Researcher: The target is an acyl carrier protein from Actinomycetes: MRELTQQVAELVARNARAGTGDDGADLDTPLRDRGVDSLTVAGVIVDIERTFGVRFPAALITADTFTSVRSVAAAVEELTRREQDA

The starting design is a nanobody: QVQLQESGGGLVQAGGSLRLTCALSERTLSALVHGWFRQPPGKEREFVASLDIIFDDIHYTDSVKGRFTISRDNAENTLYLQMNSLKTEDTAVYYCAAGLGDIHRSEDAVDYWGQGTQVTVSS

Predicted starting complex, target first:
């Protein structure tokens, strides 16, 4: 597992209130099935922006981005790449 | 600071249609649930519709189901309410609303309100 993906998995776990039946956190488990709600997502976004020095654009605050840990990590990878290319 | 700006209100005959628009001034992490409330003349403000932009949960009050459609445009940070088959009882000031909680259960979960736009349905 890549370090960035592991960091995202940990951020999601810290913000989730309940629902993970597997502490190893399957990267593809739907976040809705892990008890993640909109308040949790807001906390995850704040933690990501602080941890990676990025800003989440409104266009990426979507159901597709927050499907799973894998989809969130992919968005973070793209955001960090854009910061380097800017 | 989130600012909500409604537009699209007006006078319409019963059976007609109207589309309300709500522009959010900027991205906000405290506005992941968007919705519409309305205040009929002489009555308290009541819930109309909501949309959770992360989980695609949509709720409508019973009196508008099948007639009103809530939607949004991610690129423009804009919320819409398409109102079809309008009735005189739909006459109200319509408010755009945003928050993080289940705003369909309680307006106490609303963190941001627009100024309102008047919709008047004549018979």
């Amino acid at each position: 597992m890549r370090e960035l993906t592991q960091q995202v998995a940990e951020l999601v776990a810290r913000n989730a209130r309940a629902g993970t039946g597997d502490d190893g956190a399957d990267l593809d488990t739907p976040l809705r099935d892990r008890g993640v709600d909109s308040l949790t997502v807001a906390g995850v976004i704040v933690d990501i922006e602080r941890t990676f020095g990025v800003r989440f654009p409104a266009a990426l605050i979507t159901a597709d981005t927050f499907t799973s840990v894998r989809s969130v990590a992919a968005a973070v990878e793209e955001l960090t790449r854009r910061e380097q290319d800017a | 600071q989130v600012q909500l700006q409604e537009s699209g209100g007006g006078l319409v005959q019963a059976g007609g249609s109207l589309r309300l628009t709500c522009a959010l001034s900027e991205r906000t992490l405290s506005a992941l649930v968007h919705g519409w409330f309305r205040q009929p003349p002489g009555k308290e403000r009541e819930f109309v519709a909501s949309l959770d932009i992360i989980f695609d949960d949509i709720h409508y009050t019973d009196s508008v189901k099948g007639r009103f459609t809530i939607s949004r445009d991610n690129a423009e940070n804009t919320l819409y309410l398409q109102m079809n088959s309008l009735k005189t009882e739909d006459t109200a000031v319509y408010y755009c609303a945003a928050g993080l909680g289940d705003i369909h259960r309680s307006e106490d979960a609303v963190d941001y309100w627009g100024q309102g736009t008047q919709v008047t349905v004549s018979s």

How does it sit on the target?

Modeller: Numbering runs sequentially along each chain, not by an antibody scheme. In the binder's CDR1, R27 forms a salt bridge with target E49, L29 rests on target I45, and L32 lies against target S38, V41 and A42. In CDR2, D52 hydrogen-bonds to target S38, I54 meets target V41, I61, T62 and F66, F55 covers target R32, V36, D37 and V41, and D57 pairs with target R32. CDR3 places L100 on target A42. These structures, and every effect on binding we discuss, are computational estimates rather than measurements.

Researcher: What do R27S and D56R together do to binding?

Modeller: They are predicted to enhance it, and the variant becomes the working design. Binder R27 has its bridge to target E49 and touches A58, but also sits near the target's positive R55. Serine makes no stable contact, so relief of that repulsion may outweigh the lost bridge. Binder position 56 only grazes target A63 with either side chain. Neither substitution can be credited alone.

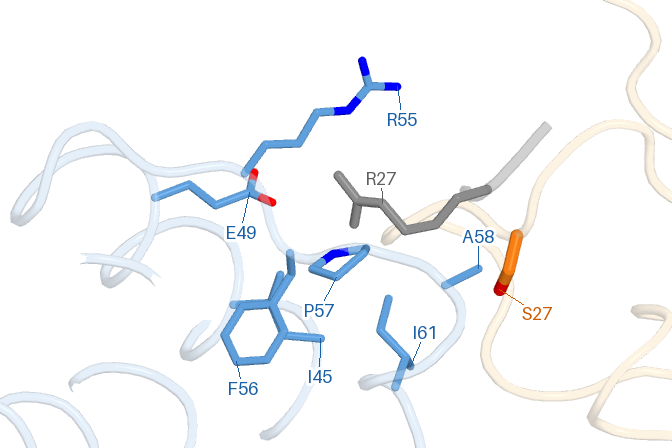
R27S near target E49, R55 and A58, with the old side chain gray, the new one orange and target residues blue. Each close-up shows one of several predicted models, with close polar atoms joined by dashes; a bond that most other predictions lack is treated as absent in the text.

Researcher: Is a variant with T28I and L29A likely to gain or lose affinity?

Modeller: It is expected to gain, and both carry forward. Binder L29 lies against target I45 and V46, whereas alanine just brushes I45 and I61. Binder position 28 has no lasting contact before or after. Elsewhere, binder R56 gains a salt bridge with target D64, framework R72 hydrogen-bonds to the backbone of target I61, and framework N74 meets target T62. The altered loop perhaps lets the nanobody settle differently.

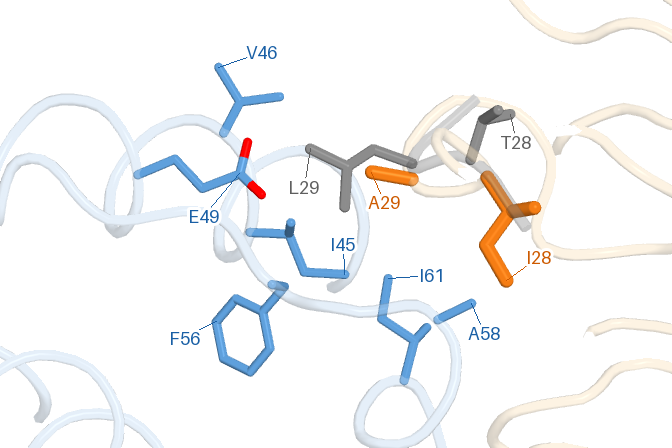
T28I and L29A beside target I45, V46, A58 and I61.

Researcher: Would I regret ordering I28L with L32M, binding-wise?

Modeller: Probably; predicted binding gets much worse. Binder position 28 still has no regular partner. Methionine keeps leucine's contacts with target S38, V41 and A42 and also reaches I45 and I61. However, binder R56 loses target A63 and D64, and binder R72 loses its bond to target I61. The longer side chain may win its local contacts by displacing others.

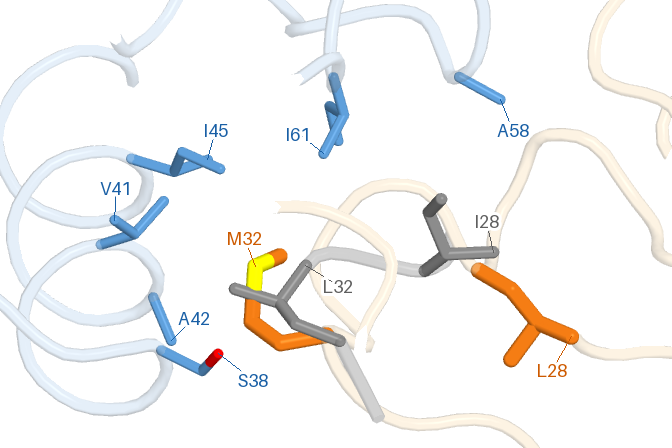
I28L and L32M with target S38, V41, A42, I45 and I61.

Researcher: Explain what I53V with F55Y does.

Modeller: It sharply impairs modelled binding. In the working design, binder I53 skims target I61, T62 and A63, while F55 covers target R32, V36, D37 and V41 and makes a backbone hydrogen bond to R32. The variant cannot be placed reliably, so its contacts are unknown. Tyrosine's hydroxyl might be hard to accommodate, but the smaller valine could also matter.

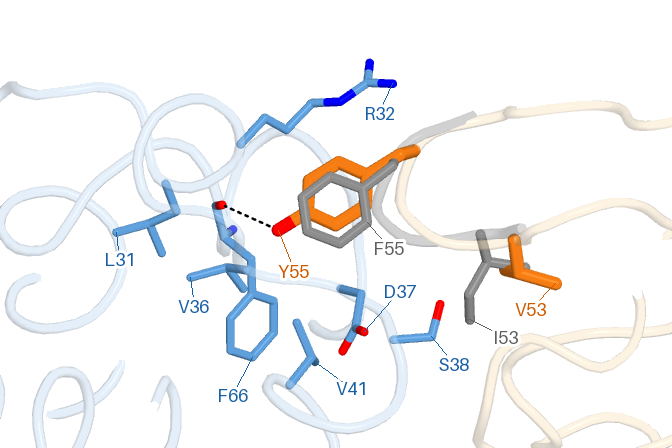
The I53V and F55Y variant near target R32, V36, D37 and V41.

Researcher: Should V33I gain or lose affinity?

Modeller: The prediction is a gain, so it joins the working design. Valine and isoleucine at this CDR1 position both touch target S38 only lightly, but binder R72 adds a hydrogen bond to the backbone of target A58. The local contacts don't explain the benefit; the extra methyl group may adjust how the loop sits.

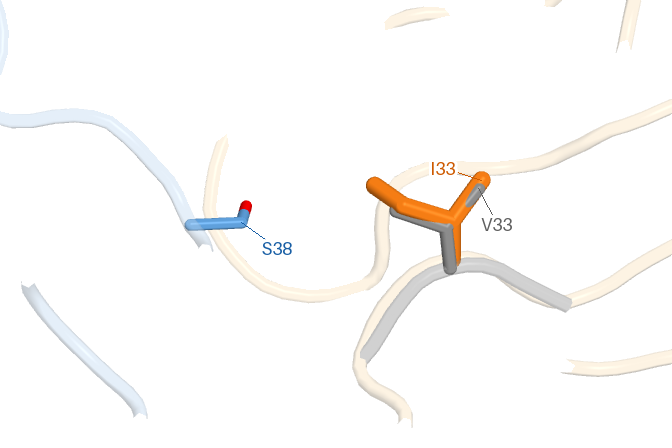
V33I next to target S38.

Researcher: Is I53R with R56D an order I'd regret?

Modeller: Probably; computed binding is far worse, with no dependable placement. In the working design, binder I53 and target A63 share a backbone-to-backbone hydrogen bond, and binder R56 leans on A63 while pairing with target D64. Aspartate would face D64 with a like charge, and arginine at 53 may disturb the backbone pairing.

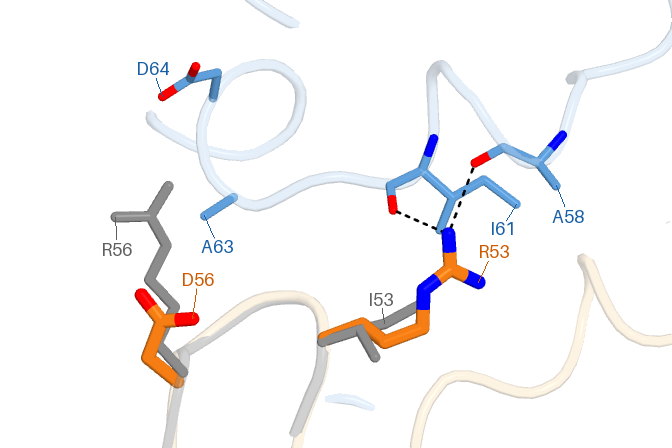
I53R and R56D around target I61, A63 and D64.

Researcher: How do I28L and D52L affect binding?

Modeller: They are predicted to impair it severely, leaving the binding geometry uncertain. In the current working design, binder I28 rests against target A58 and I61, and binder D52 hydrogen-bonds to target S38. A leucine side chain cannot accept that bond, a plausible cost, although the changed branching at 28 may contribute.

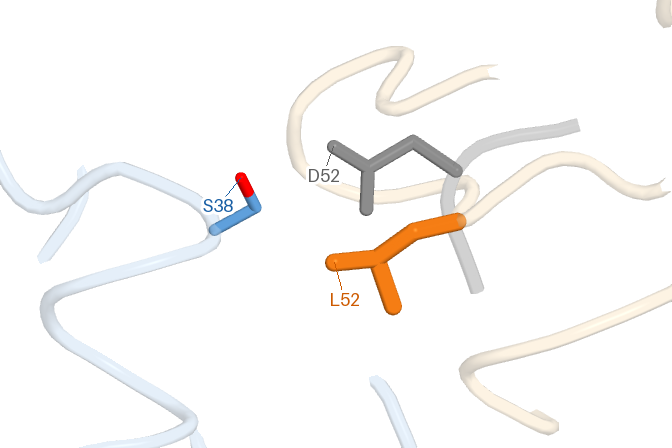
D52L beside target S38.

Researcher: Which way is affinity likely to go with L32H and D57T?

Modeller: Down, by the prediction. Histidine hydrogen-bonds to the backbone of target S38 and keeps V41, but lacks leucine's packing against S38 and A42. Threonine gives up the salt bridge to target R32. Binder I53 and F55 pick up target I61 and S38 respectively, while binder I54, R72 and L100 lose target T62, A58 and L39. The new contacts apparently don't repay those losses.

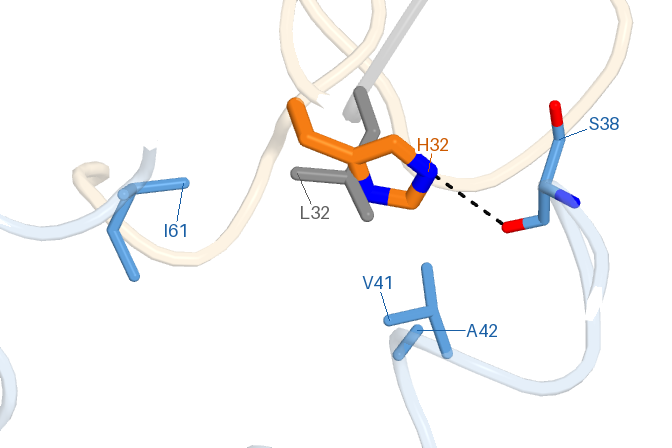
L32H among target S38, V41, A42 and I61.

Researcher: Would I be sorry to order L32W alone?

Modeller: Probably; expected binding falls steeply, and no convincing arrangement emerges. Binder L32 fits against the helix bearing target S38, V41 and A42. Tryptophan is hydrophobic too, but its broad, rigid rings probably need more room than that spot offers.

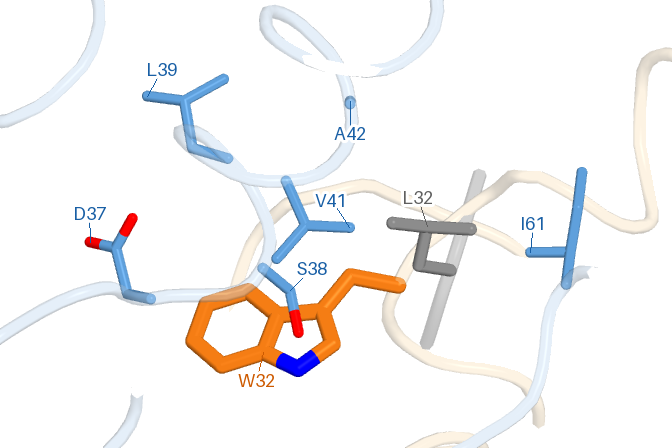
L32W laid onto the earlier design's pose, near target S38, V41 and A42.

Researcher: What happens to binding with I33V and D57Y?

Modeller: Modelled binding is greatly impaired. Tyrosine hydrogen-bonds to target R32, but without aspartate's charge there is no salt bridge. Valine loses the light touch on target S38, and binder R72 loses its bond to target A58, though binder E26 gains contact with target P57. This step undoes a favorable substitution and removes a charge pair, so both may count.

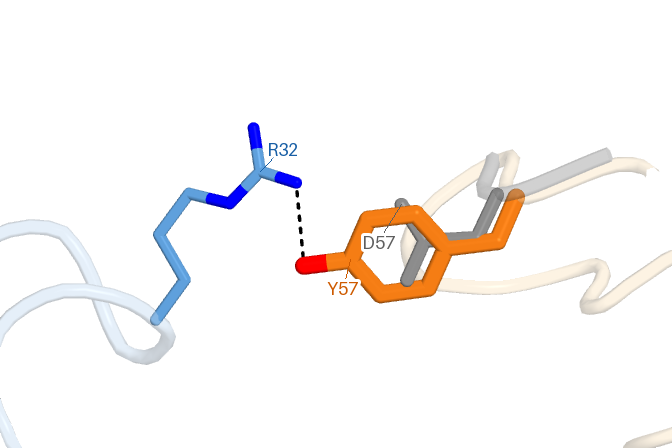
D57Y beside target R32.

Researcher: Assess I54L with D57L: a gain in affinity or a loss?

Modeller: A large predicted loss, without a trustworthy pose. Binder I54 normally nestles among target V41, I61, T62 and F66, and leucine's different branching may suit that largely nonpolar patch less well. Leucine at binder position 57 also cannot pair with target R32. This step doesn't separate the two effects.

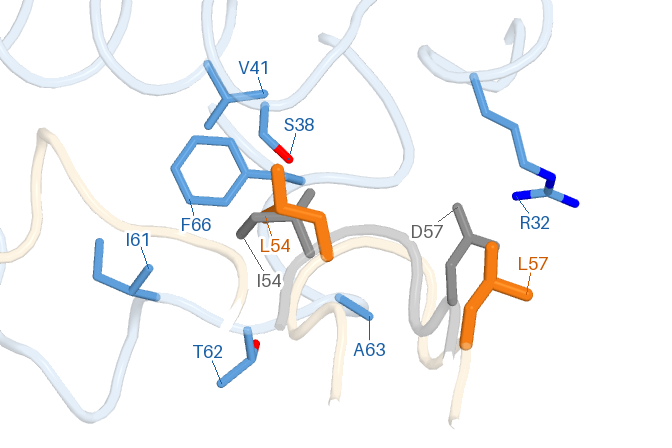
I54L and D57L with target R32, V41, I61, T62 and F66.

Researcher: And would I regret I54W by itself?

Modeller: Probably; computed binding is much weaker, and the variant's position is unresolved. Here the loss belongs to binder position 54 alone. I infer that the patch formed by target V41, I61, T62 and F66 suits isoleucine's compact shape, and that more hydrophobic surface is no substitute for fit.

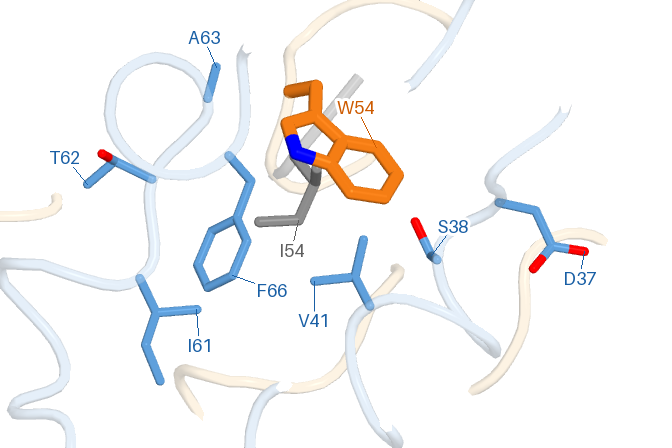
W54 of the I54W variant overlaid on the earlier design's pose, near target V41, I61, T62 and F66.

Researcher: Explain the effect of I33H with F55M.

Modeller: They strongly impair predicted binding. Histidine grazes target S38 much as isoleucine does. Methionine keeps the backbone hydrogen bond to target R32 and the contact with D37, but loses the ring's packing against R32, V36 and V41. Binder D57 also loses its salt bridge, and binder R72 its bonds to target A58 and I61. The flat ring may brace this region, though a polar residue at binder position 33 could also unsettle it.

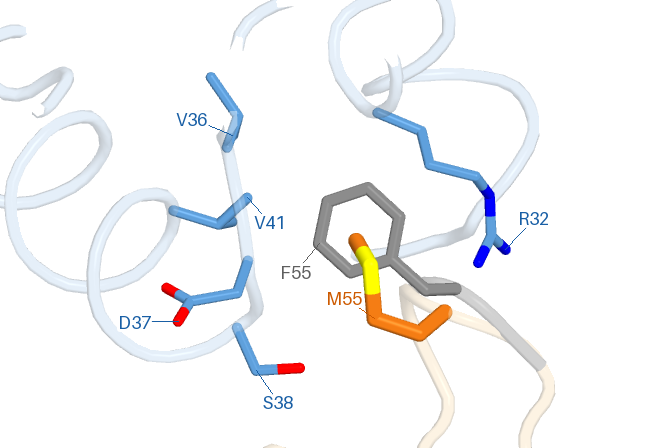
F55M against target R32, V36, D37 and V41.

Researcher: Are R56Y and D57G likely to raise or lower affinity?

Modeller: They are expected to lower it substantially. Tyrosine still rests on target A63 but cannot form the salt bridge with D64, and glycine lets go of target R32. Binder I28 gains target I45 and A42, yet binder E26 and R72 lose their hydrogen bonds to the target backbone. Added nonpolar contact seems a poor trade for these polar links.

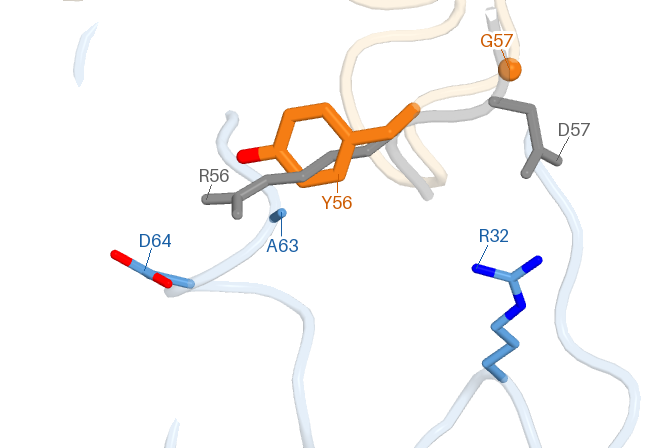
R56Y and D57G near target R32, A63 and D64.

Researcher: Would ordering I28W with R56I be cause for regret?

Modeller: Probably; modelled binding gets far worse. Tryptophan fails to keep isoleucine's hold on target A58 and I61. Binder I56 retains target A63 but not the bridge to D64. The hydrogen bonds from binder E26 to target A58 and binder I53 to target A63 also disappear. Again, touching A63 may not be enough, though position 56 isn't changed alone.

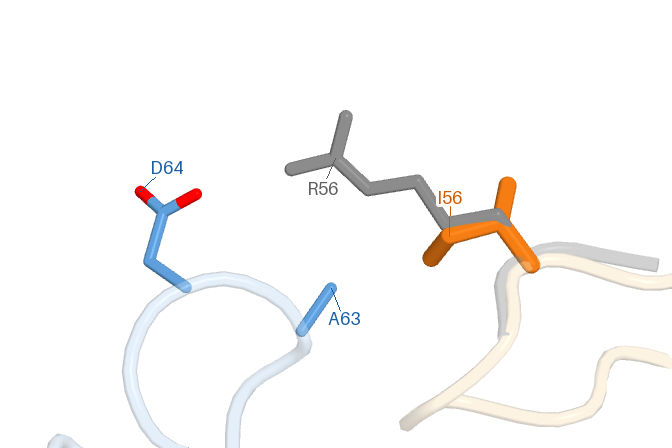
R56I beside target A63 and D64.

Researcher: What does L32G with R56F do to binding?

Modeller: It impairs predicted binding heavily, and no reliable complex forms in the model. Glycine removes the side chain that meets target S38, V41 and A42 and may loosen CDR1. Phenylalanine has no charge to offer target D64. Either could be costly.

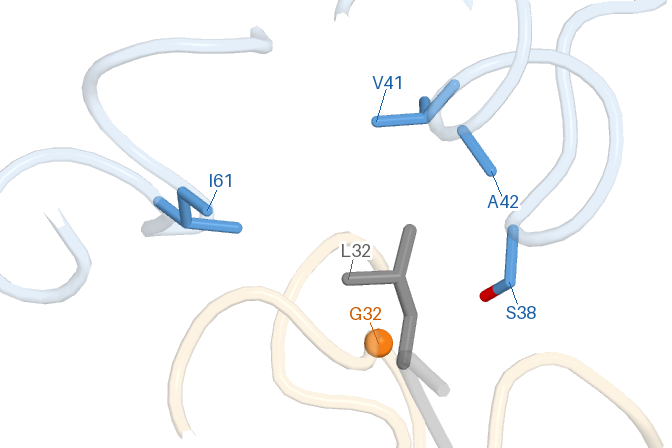
L32G with target S38, V41, A42 and I61.

Researcher: Is L32A alone likely to gain or lose affinity?

Modeller: It is predicted to lose a great deal, and its placement is unclear. Alanine's methyl group probably cannot span target S38, V41 and A42 as leucine does. Since the larger replacements also fare badly, the site appears to need a particular size and shape.

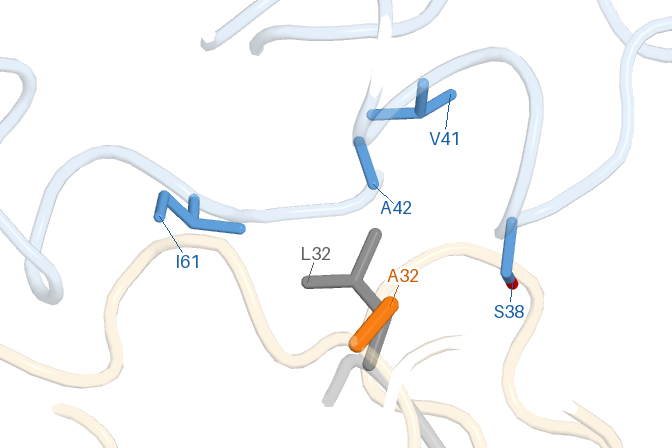
L32A facing target S38, V41 and A42.

Researcher: Would I regret I28Y with L32Y?

Modeller: Probably; computed binding drops sharply, with no well-defined pose. Binder I28 meets target A58 and I61, and binder L32 meets target S38, V41 and A42, both through branched aliphatic side chains. Tyrosines bring bulk and polarity. A poor fit at 32 would agree with the tryptophan result, but the share due to 28 is unknown.

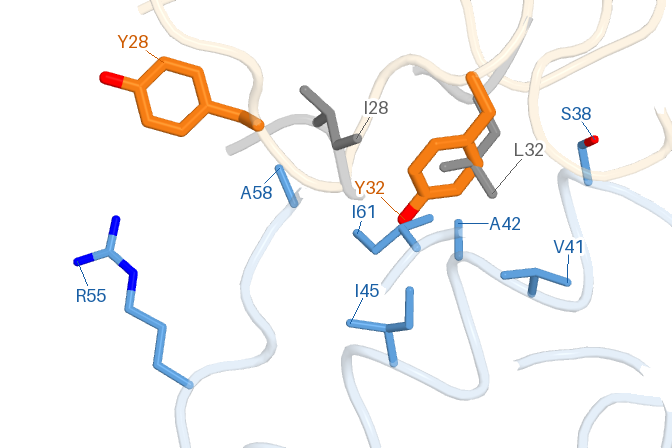
I28Y and L32Y near target S38, V41, A42, A58 and I61.

Researcher: Which design comes out best overall?

Modeller: The one carrying R27S, T28I, L29A, V33I and D56R: QVQLQESGGGLVQAGGSLRLTCALSESIASALIHGWFRQPPGKEREFVASLDIIFRDIHYTDSVKGRFTISRDNAENTLYLQMNSLKTEDTAVYYCAAGLGDIHRSEDAVDYWGQGTQVTVSS

It is predicted to bind far better than the starting design, and its interface is modelled with confidence.

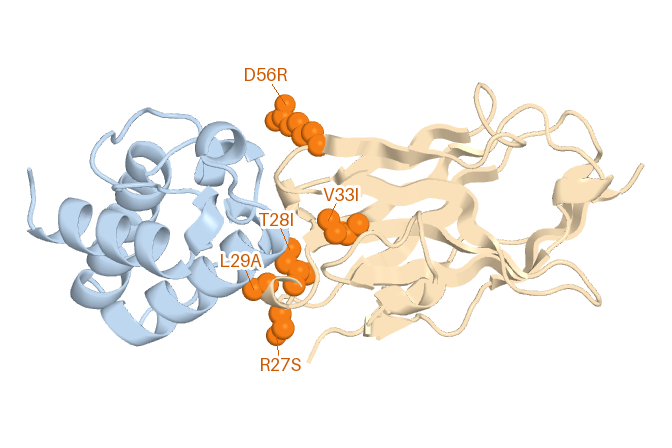
The whole final complex, with the target pale blue, the binder pale orange and side chains that differ from the start as orange spheres.

Researcher: What does this target want from a binder?

Modeller: The predictions favor a closely fitted hydrophobic center: leucine at binder position 32 against target S38, V41 and A42, isoleucine at 54 against target V41, I61, T62 and F66, and phenylalanine at 55 across target R32, V36, D37 and V41. Around it they favor complementary polar groups, with binder D52 at target S38, binder R56 at target D64 and binder D57 at target R32. Single substitutions support the preferences at 32 and 54; the others rest on paired changes.

In CDR1 they favor serine at 27, isoleucine at 28 and 33, and a small alanine at 29. That combination accompanies hydrogen bonds from binder E26, I53 and R72 to the target backbone along A58 to A63, with further packing from binder N74, N77 and L100. They argue against enlarging or shrinking L32, putting a bulky ring at 54, or giving up the salt bridges at 56 and 57, even when a variant picks up new contacts elsewhere.